Interviewer: An exposed phenylalanine sits among charged residues on a helical face of Clostridium perfringens aspartate aminotransferase, and a nanobody is placed over it. Residues are numbered sequentially along each chain, with no antibody scheme.

The target is: MKKEFKARRDFMVDRINSINNLSCVKPKGAFYVMVNISKVLNKEIEGKVIKDSLTFSDLLLEKEKVAVIPGIAFGVDNFIRLSYATSMENIKNGLDRIEKFVNLVK

The starting nanobody is: QVQLQESGGGLVQAGGSLRLSCAASGSISRIRYPGWYRQAPGKQREFVAISFKDYEFYAGSVKGRFTISRDNAKNTVYLQMNSLEPEDTAVYYCNVYMKKTQYWGQGTQVTVSA

In silico complex, binder last:
Amino acid sequence: MKKEFKARRDFMVDRINSINNLSCVKPKGAFYVMVNISKVLNKEIEGKVIKDSLTFSDLLLEKEKVAVIPGIAFGVDNFIRLSYATSMENIKNGLDRIEKFVNLVK
Amino acid sequence: QVQLQESGGGLVQAGGSLRLSCAASGSISRIRYPGWYRQAPGKQREFVAISFKDYEFYAGSVKGRFTISRDNAKNTVYLQMNSLEPEDTAVYYCNVYMKKTQYWGQGTQVTVSA
């Protein structure tokens, strides 16, 4: 249990840092990772300008059906929060969908 | 450019075993997150297994029966499939990352007869 949660965390961190325009720092709390979206802000995805973490999170859910928590909820509007308290399959699929979404940046 | 080629598929009776191979060729760099997926007729492609560092993760339906492994010297990823069931019938695809690019193989057919 503890060993598998660590592995999911480490996979998520490694995978996010390999996605163009995304990065993350080591998590401070259990079960989630804060992802820096600064390089996507003020750019356009599918005709919408990504002006803040809420706009990013709403459009991601609409287009790729991936739910994340916008960083504005924690006072850090250039971040989003992802959970690794789920299956490895869900983590892999979710990160692939996030990558697809972010690669649409114009 | 990188190409992935799966092999080792075929027809096998229920309860049997197969070993799939996925050989990488071309402009090879470090293989990251080697994995296997499958697509049964009329279904979406589904996750089977992925390897990360010393960890291996499996779909629930194959856990305990399938084993992912790799041979770094040959740039080859394997899937050992034991106790095969007719529900394992699918085209099997390998998937890897090199640098920031995801690569998929062309697939190999696995057919498990009752």

What kind of evidence do we have?

Designer: The complexes are computer models, so structures and outcomes alike are predicted, not measured.

Interviewer: That phenylalanine is the target's F11. The binder's F52, in CDR2, rests against it and D10. Imagine changing only that, with F52W. How does affinity compare?

Designer: Predicted affinity is lower than for the starting design, our current lead. No reliable pose emerges, perhaps because the double ring is too bulky here.

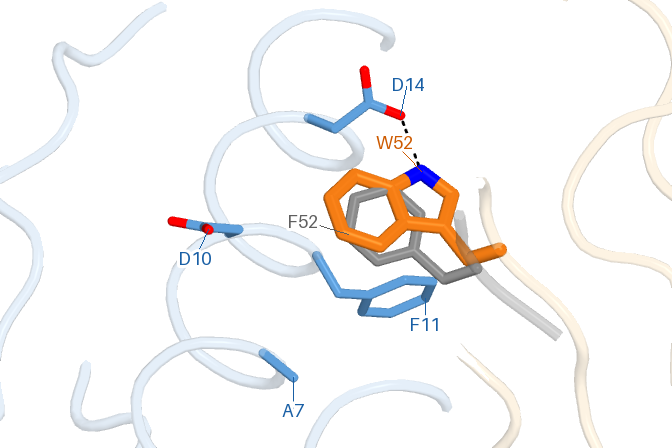
F52W near target A7, D10, F11 and D14, with the old side chain gray, the new one orange and target residues blue. Only one of the repeated predictions is pictured each time, with dashes for its possible hydrogen bonds; the text goes by what most predictions agree on, which may be fewer bonds.

Interviewer: Y55, also in CDR2, lies against the target's K3 and A7. Would Y55G leave binding unaffected?

Designer: No, predicted binding drops sharply, and the placement becomes uncertain. Glycine offers no side chain and may loosen the loop.

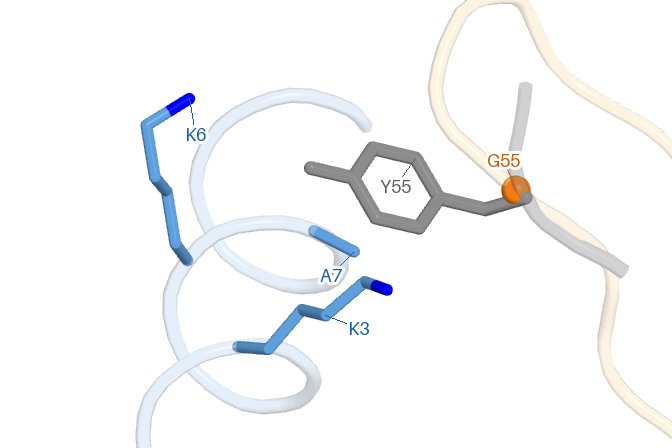
Y55G laid onto the earlier design's pose, near target K3, K6 and A7.

Interviewer: Back at the ring touching target D10 and F11, does F52E lose affinity?

Designer: Yes, the predicted loss is large, with no dependable pose. Glutamate probably covers F11 poorly and brings negative charge near the target's D10 and D14.

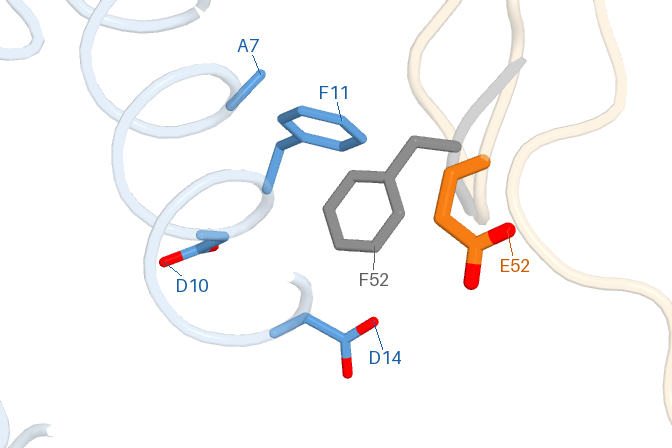
F52E laid onto the earlier design's pose, near target A7, D10, F11 and D14.

Interviewer: In CDR3, K100 hydrogen-bonds to the target's N20. How does the binder compare after K100G?

Designer: It is predicted to bind far worse and has no clear docking position. The lost bond, lost charge or a floppier loop could each contribute.

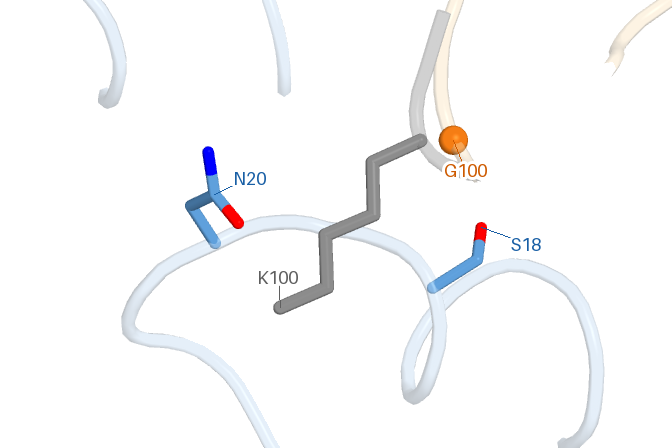
K100G near target S18 and N20.

Interviewer: Y33 in CDR1 lies against target F11, D14 and R15, and hydrogen-bonds to D14. Suppose we make Y33V?

Designer: Expected affinity is much lower, and the pose is unresolved. Valine is probably too short to span those residues, and it has no hydroxyl for bonding.

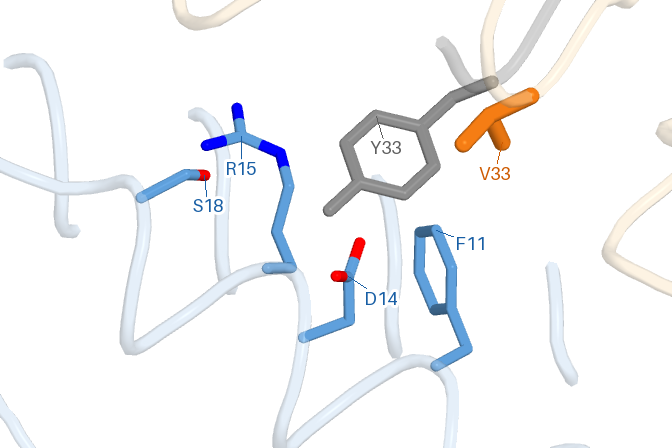
Y33V near target F11, D14, R15 and S18.

Interviewer: Is it true that F52Y, at the contact with target D10 and F11, leaves binding unaffected?

Designer: Yes, essentially, in the prediction. Tyrosine keeps both contacts, reaches D14 and hydrogen-bonds to the D10 backbone, while the binder's Y97 gains packing on target K92. A single aromatic ring seems to be what fits. With no clear gain, F52 stays.

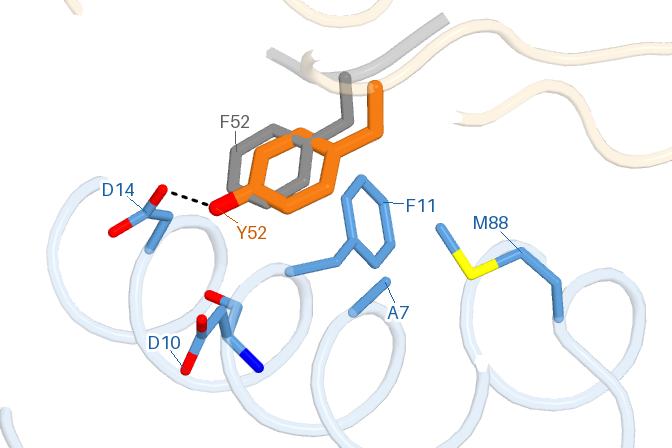
F52Y near target A7, D10, F11, D14 and M88.

Interviewer: R32 in CDR1 forms a salt bridge with the target's D14. Does R32W cost affinity?

Designer: Yes, predicted affinity falls. Tryptophan only grazes D14. The binder's Y97 gains packing and a hydrogen bond with target K92, but that apparently cannot replace the charge pair.

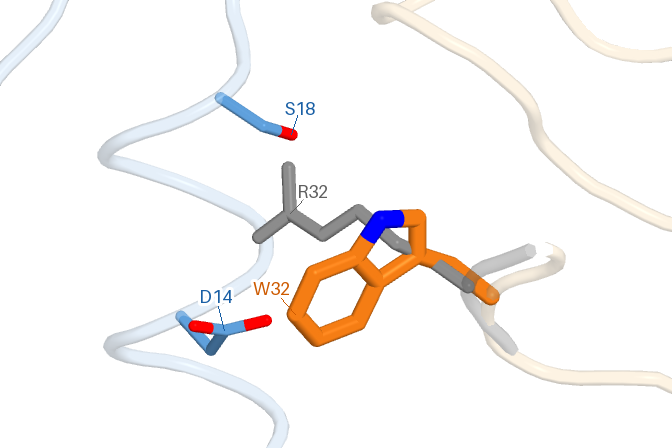
R32W near target D14 and S18.

Interviewer: Return to Y55, against target K3 and A7. How does Y55N compare with the current lead?

Designer: It is predicted to bind better and becomes the current lead. Asparagine packs on A7 alone, so the contacts don't explain the gain. Given the glycine result, this position may want a side chain without needing a ring.

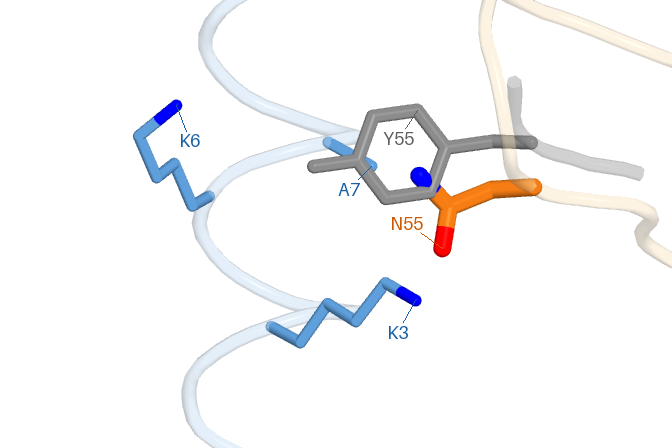
Y55N near target K3, K6 and A7.

Interviewer: F57 in CDR2 covers target E4, A7 and M88. Picture the current lead with F57V. What happens?

Designer: Computed affinity is far lower, with no trustworthy pose. Valine likely cannot reach across a patch formed by two helices.

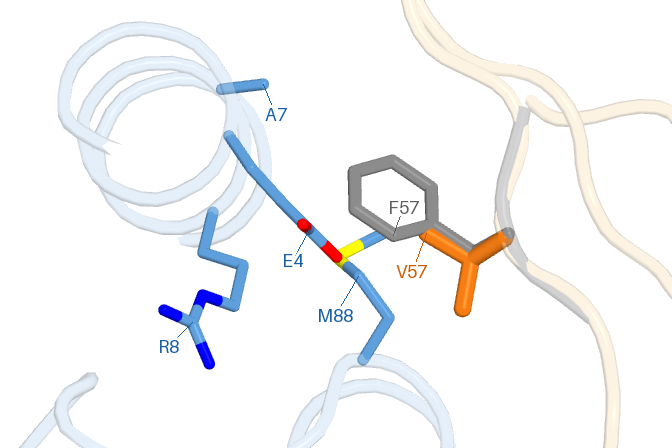
F57V laid onto the earlier design's pose, near target E4, A7, R8 and M88.

Interviewer: Y97 in CDR3 leans on the target's R15 and hydrogen-bonds to R15 and D96. Would Y97K leave binding unchanged?

Designer: No, predicted binding rises, and this is now the current lead. Lysine forms a salt bridge with target E99, packs on S18 and hydrogen-bonds to it, backbone included. The binder's Q102 gains bonds to D96 and E99. Together these seem to outweigh the like charge of nearby R15 and two losses: binder R32's bond to S18 and F57's contact with E4.

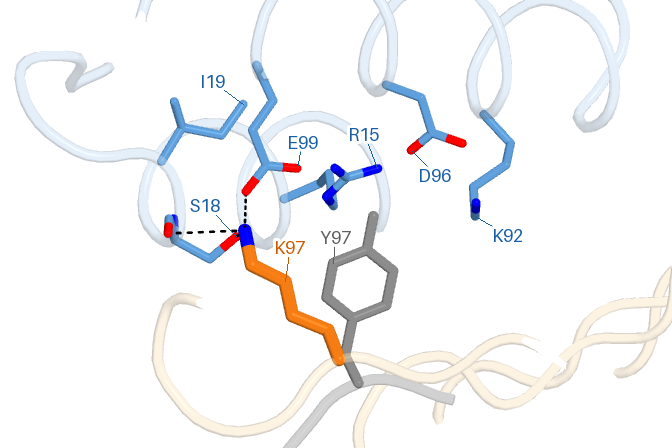
Y97K near target R15, S18, I19, K92, D96 and E99.

Interviewer: P34 in CDR1 has no lasting contact with the target. Does P34G lose affinity?

Designer: No, it gains in the prediction and is carried forward. Glycine makes no steady contact either, but its neighbor Y33 gives up target D14, hydrogen-bonds to R15 and packs on K92. The binder's K53 also gains a salt bridge with target D10. Removing proline's constraint may let the loops settle differently.

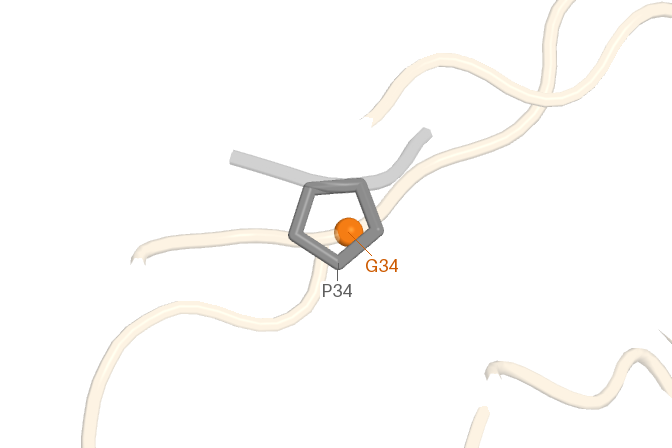
P34G, with no target residue close enough to be drawn.

Interviewer: D54 in CDR2 just brushes the target's K3. How does D54A fare against the current lead?

Designer: Modelled binding is worse. Alanine brushes K3 too, so the contacts say little. Aspartate may offer a longer-range attraction to that lysine or support the turn.

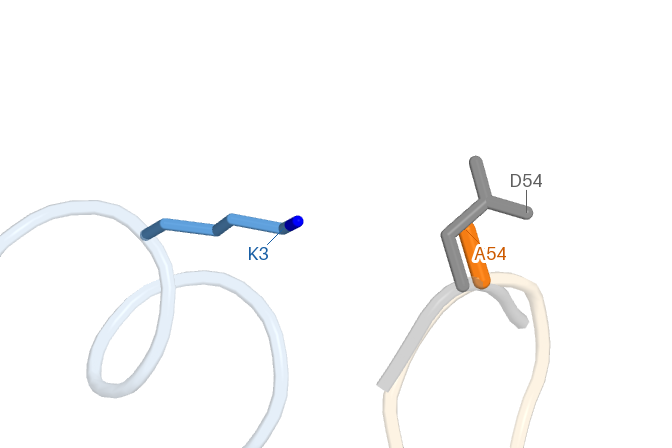
D54A near target K3.

Interviewer: Consider F57L, again where the ring covers target E4, A7 and M88. How would affinity compare?

Designer: It is predicted to be much lower, and the binder finds no convincing position. Taken with valine, this suggests the patch needs a broad, flat ring and that hydrophobicity alone is insufficient.

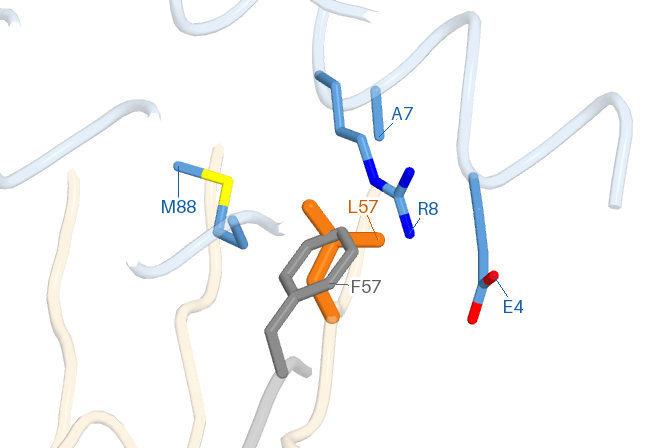
F57L near target E4, A7, R8 and M88.

Interviewer: Since D54 hardly meets target K3, is D54F a neutral mutation?

Designer: No, expected binding drops. The ring finds no steady partner, although the binder's I50 gains contact with target M88. Extra bulk apparently doesn't replace what aspartate provides.

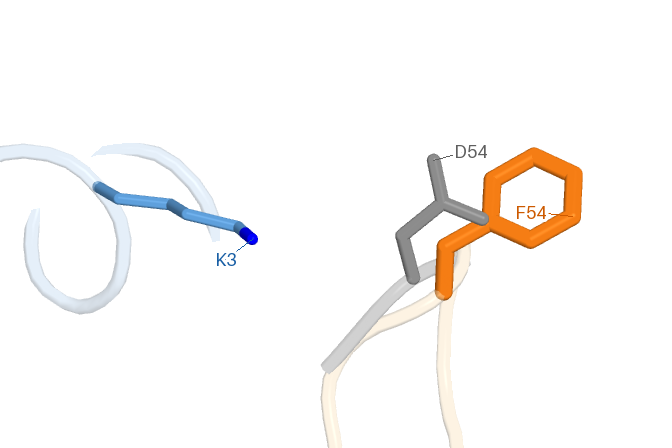
D54F near target K3.

Interviewer: In the current lead, K100 rests on target S18. Does K100G lose affinity in this setting?

Designer: Yes, heavily, by prediction, and again the pose is uncertain. The lysine's partner has changed, which suggests its charge or its effect on loop shape matters more than one particular bond.

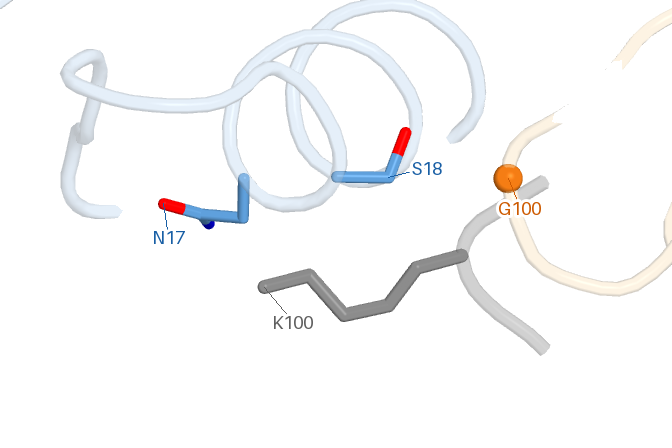
K100G near target N17 and S18.

Interviewer: And following D54L, at that faint contact with target K3?

Designer: Predicted binding is worse, and leucine holds no contact. Three nonpolar replacements of different sizes all fall short, which points to aspartate's charge or its role in the turn.

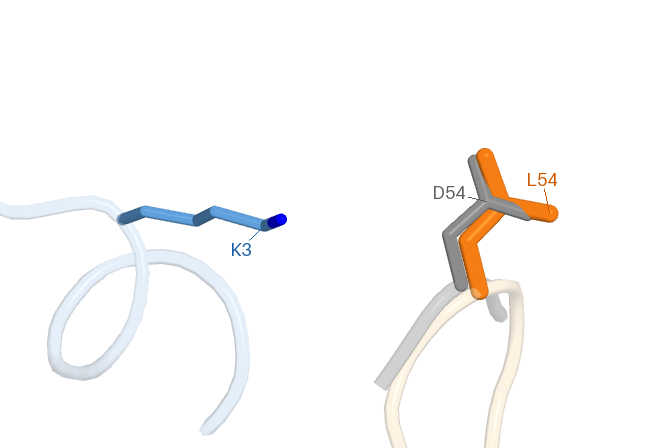
D54L near target K3.

Interviewer: Imagine R32K, at the salt bridge with target D14. Where does affinity land?

Designer: It is predicted to be comparable. Lysine keeps the bridge, and the binder's F52 adds contact with target A7. Beside the tryptophan result, that suggests positive charge is what counts. The current lead keeps R32.

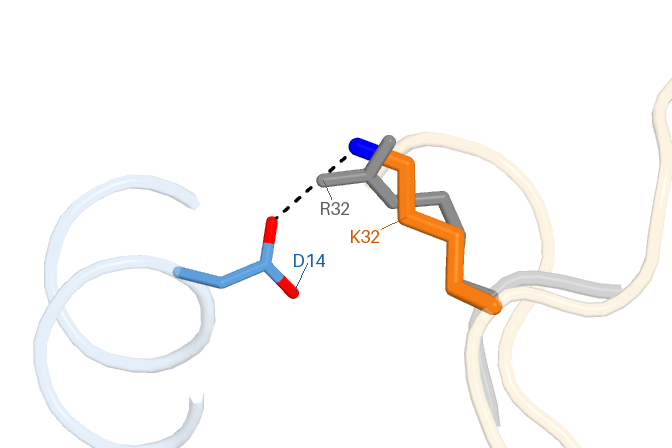
R32K near target D14.

Interviewer: Q102 in CDR3 hydrogen-bonds to target K92 and D96. Would Q102E leave binding as it is?

Designer: No, computed binding falls steeply. Glutamate forms salt bridges with target R15 and K92, but also sits close to the acidic D96 and E99. The binder's Y33 loses its bond to R15, while I50 gains contact with M88. Repulsion probably outweighs the new bridges, whereas a neutral amide can pair with either charge.

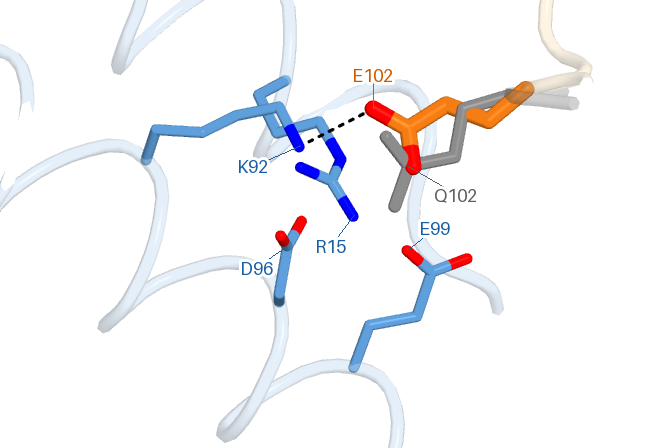
Q102E near target R15, K92, D96 and E99.

Interviewer: K97 now forms a salt bridge with target D14, hydrogen-bonds to its backbone and to S18, and lies against R15. Does K97L lose affinity?

Designer: Yes, the predicted loss is large. Leucine only skims D14 and S18. Tyrosine and lysine can both make polar bonds here, and leucine's inability to do so is the likely cause.

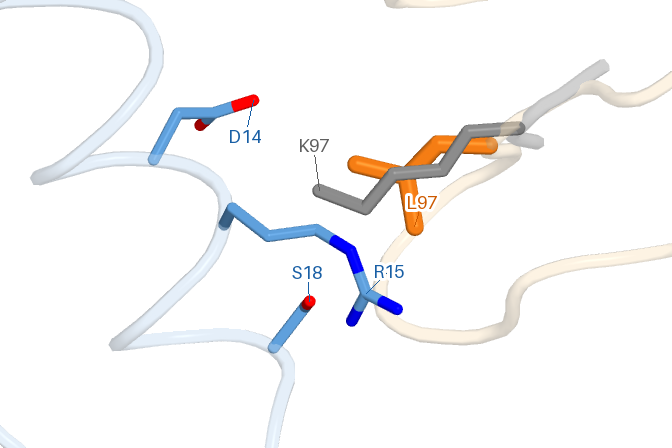
K97L near target D14, R15 and S18.

Interviewer: Which design comes out best overall?

Designer: The one carrying P34G/Y55N/Y97K. It is predicted to bind far better than the start, and its interface is modelled with confidence.

Its sequence is: QVQLQESGGGLVQAGGSLRLSCAASGSISRIRYGGWYRQAPGKQREFVAISFKDNEFYAGSVKGRFTISRDNAKNTVYLQMNSLEPEDTAVYYCNVKMKKTQYWGQGTQVTVSA

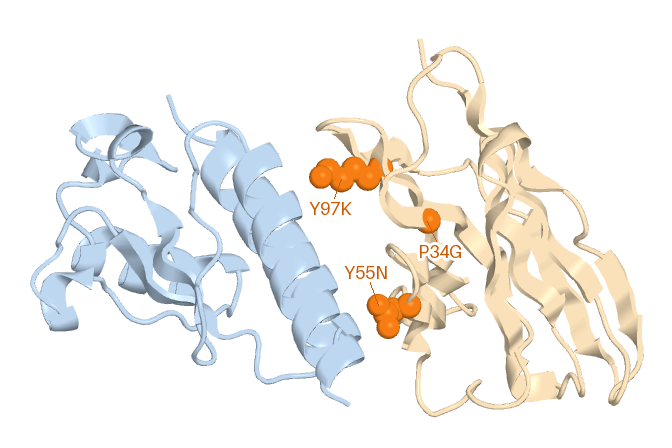
The whole final complex, with the target pale blue, the binder pale orange and side chains that differ from the start as orange spheres.

Interviewer: So what does this target want from a binder?

Designer: The predictions favor aromatic cover for its nonpolar patches. Target F11 is met by the binder's Y33, I50 and phenylalanine or tyrosine at 52, while F57 spans A7 and M88. Framework residues F47 and Y37 reach E89, K92 and N93, though no variant tests them.

Around that core, the predictions favor matched polar groups on the binder: arginine or lysine at 32 and lysine at 97 for target D14, lysine at 100 near S18, and neutral glutamine at 102 between K92 and D96. They also favor asparagine at 55, aspartate at 54 and glycine at 34, although the last two make little or no contact.

They argue against small aliphatic replacements for the rings at 33 and 57, tryptophan at 32 or 52, glutamate at 52 or 102, glycine at 55 or 100, and nonpolar side chains at 54 or 97.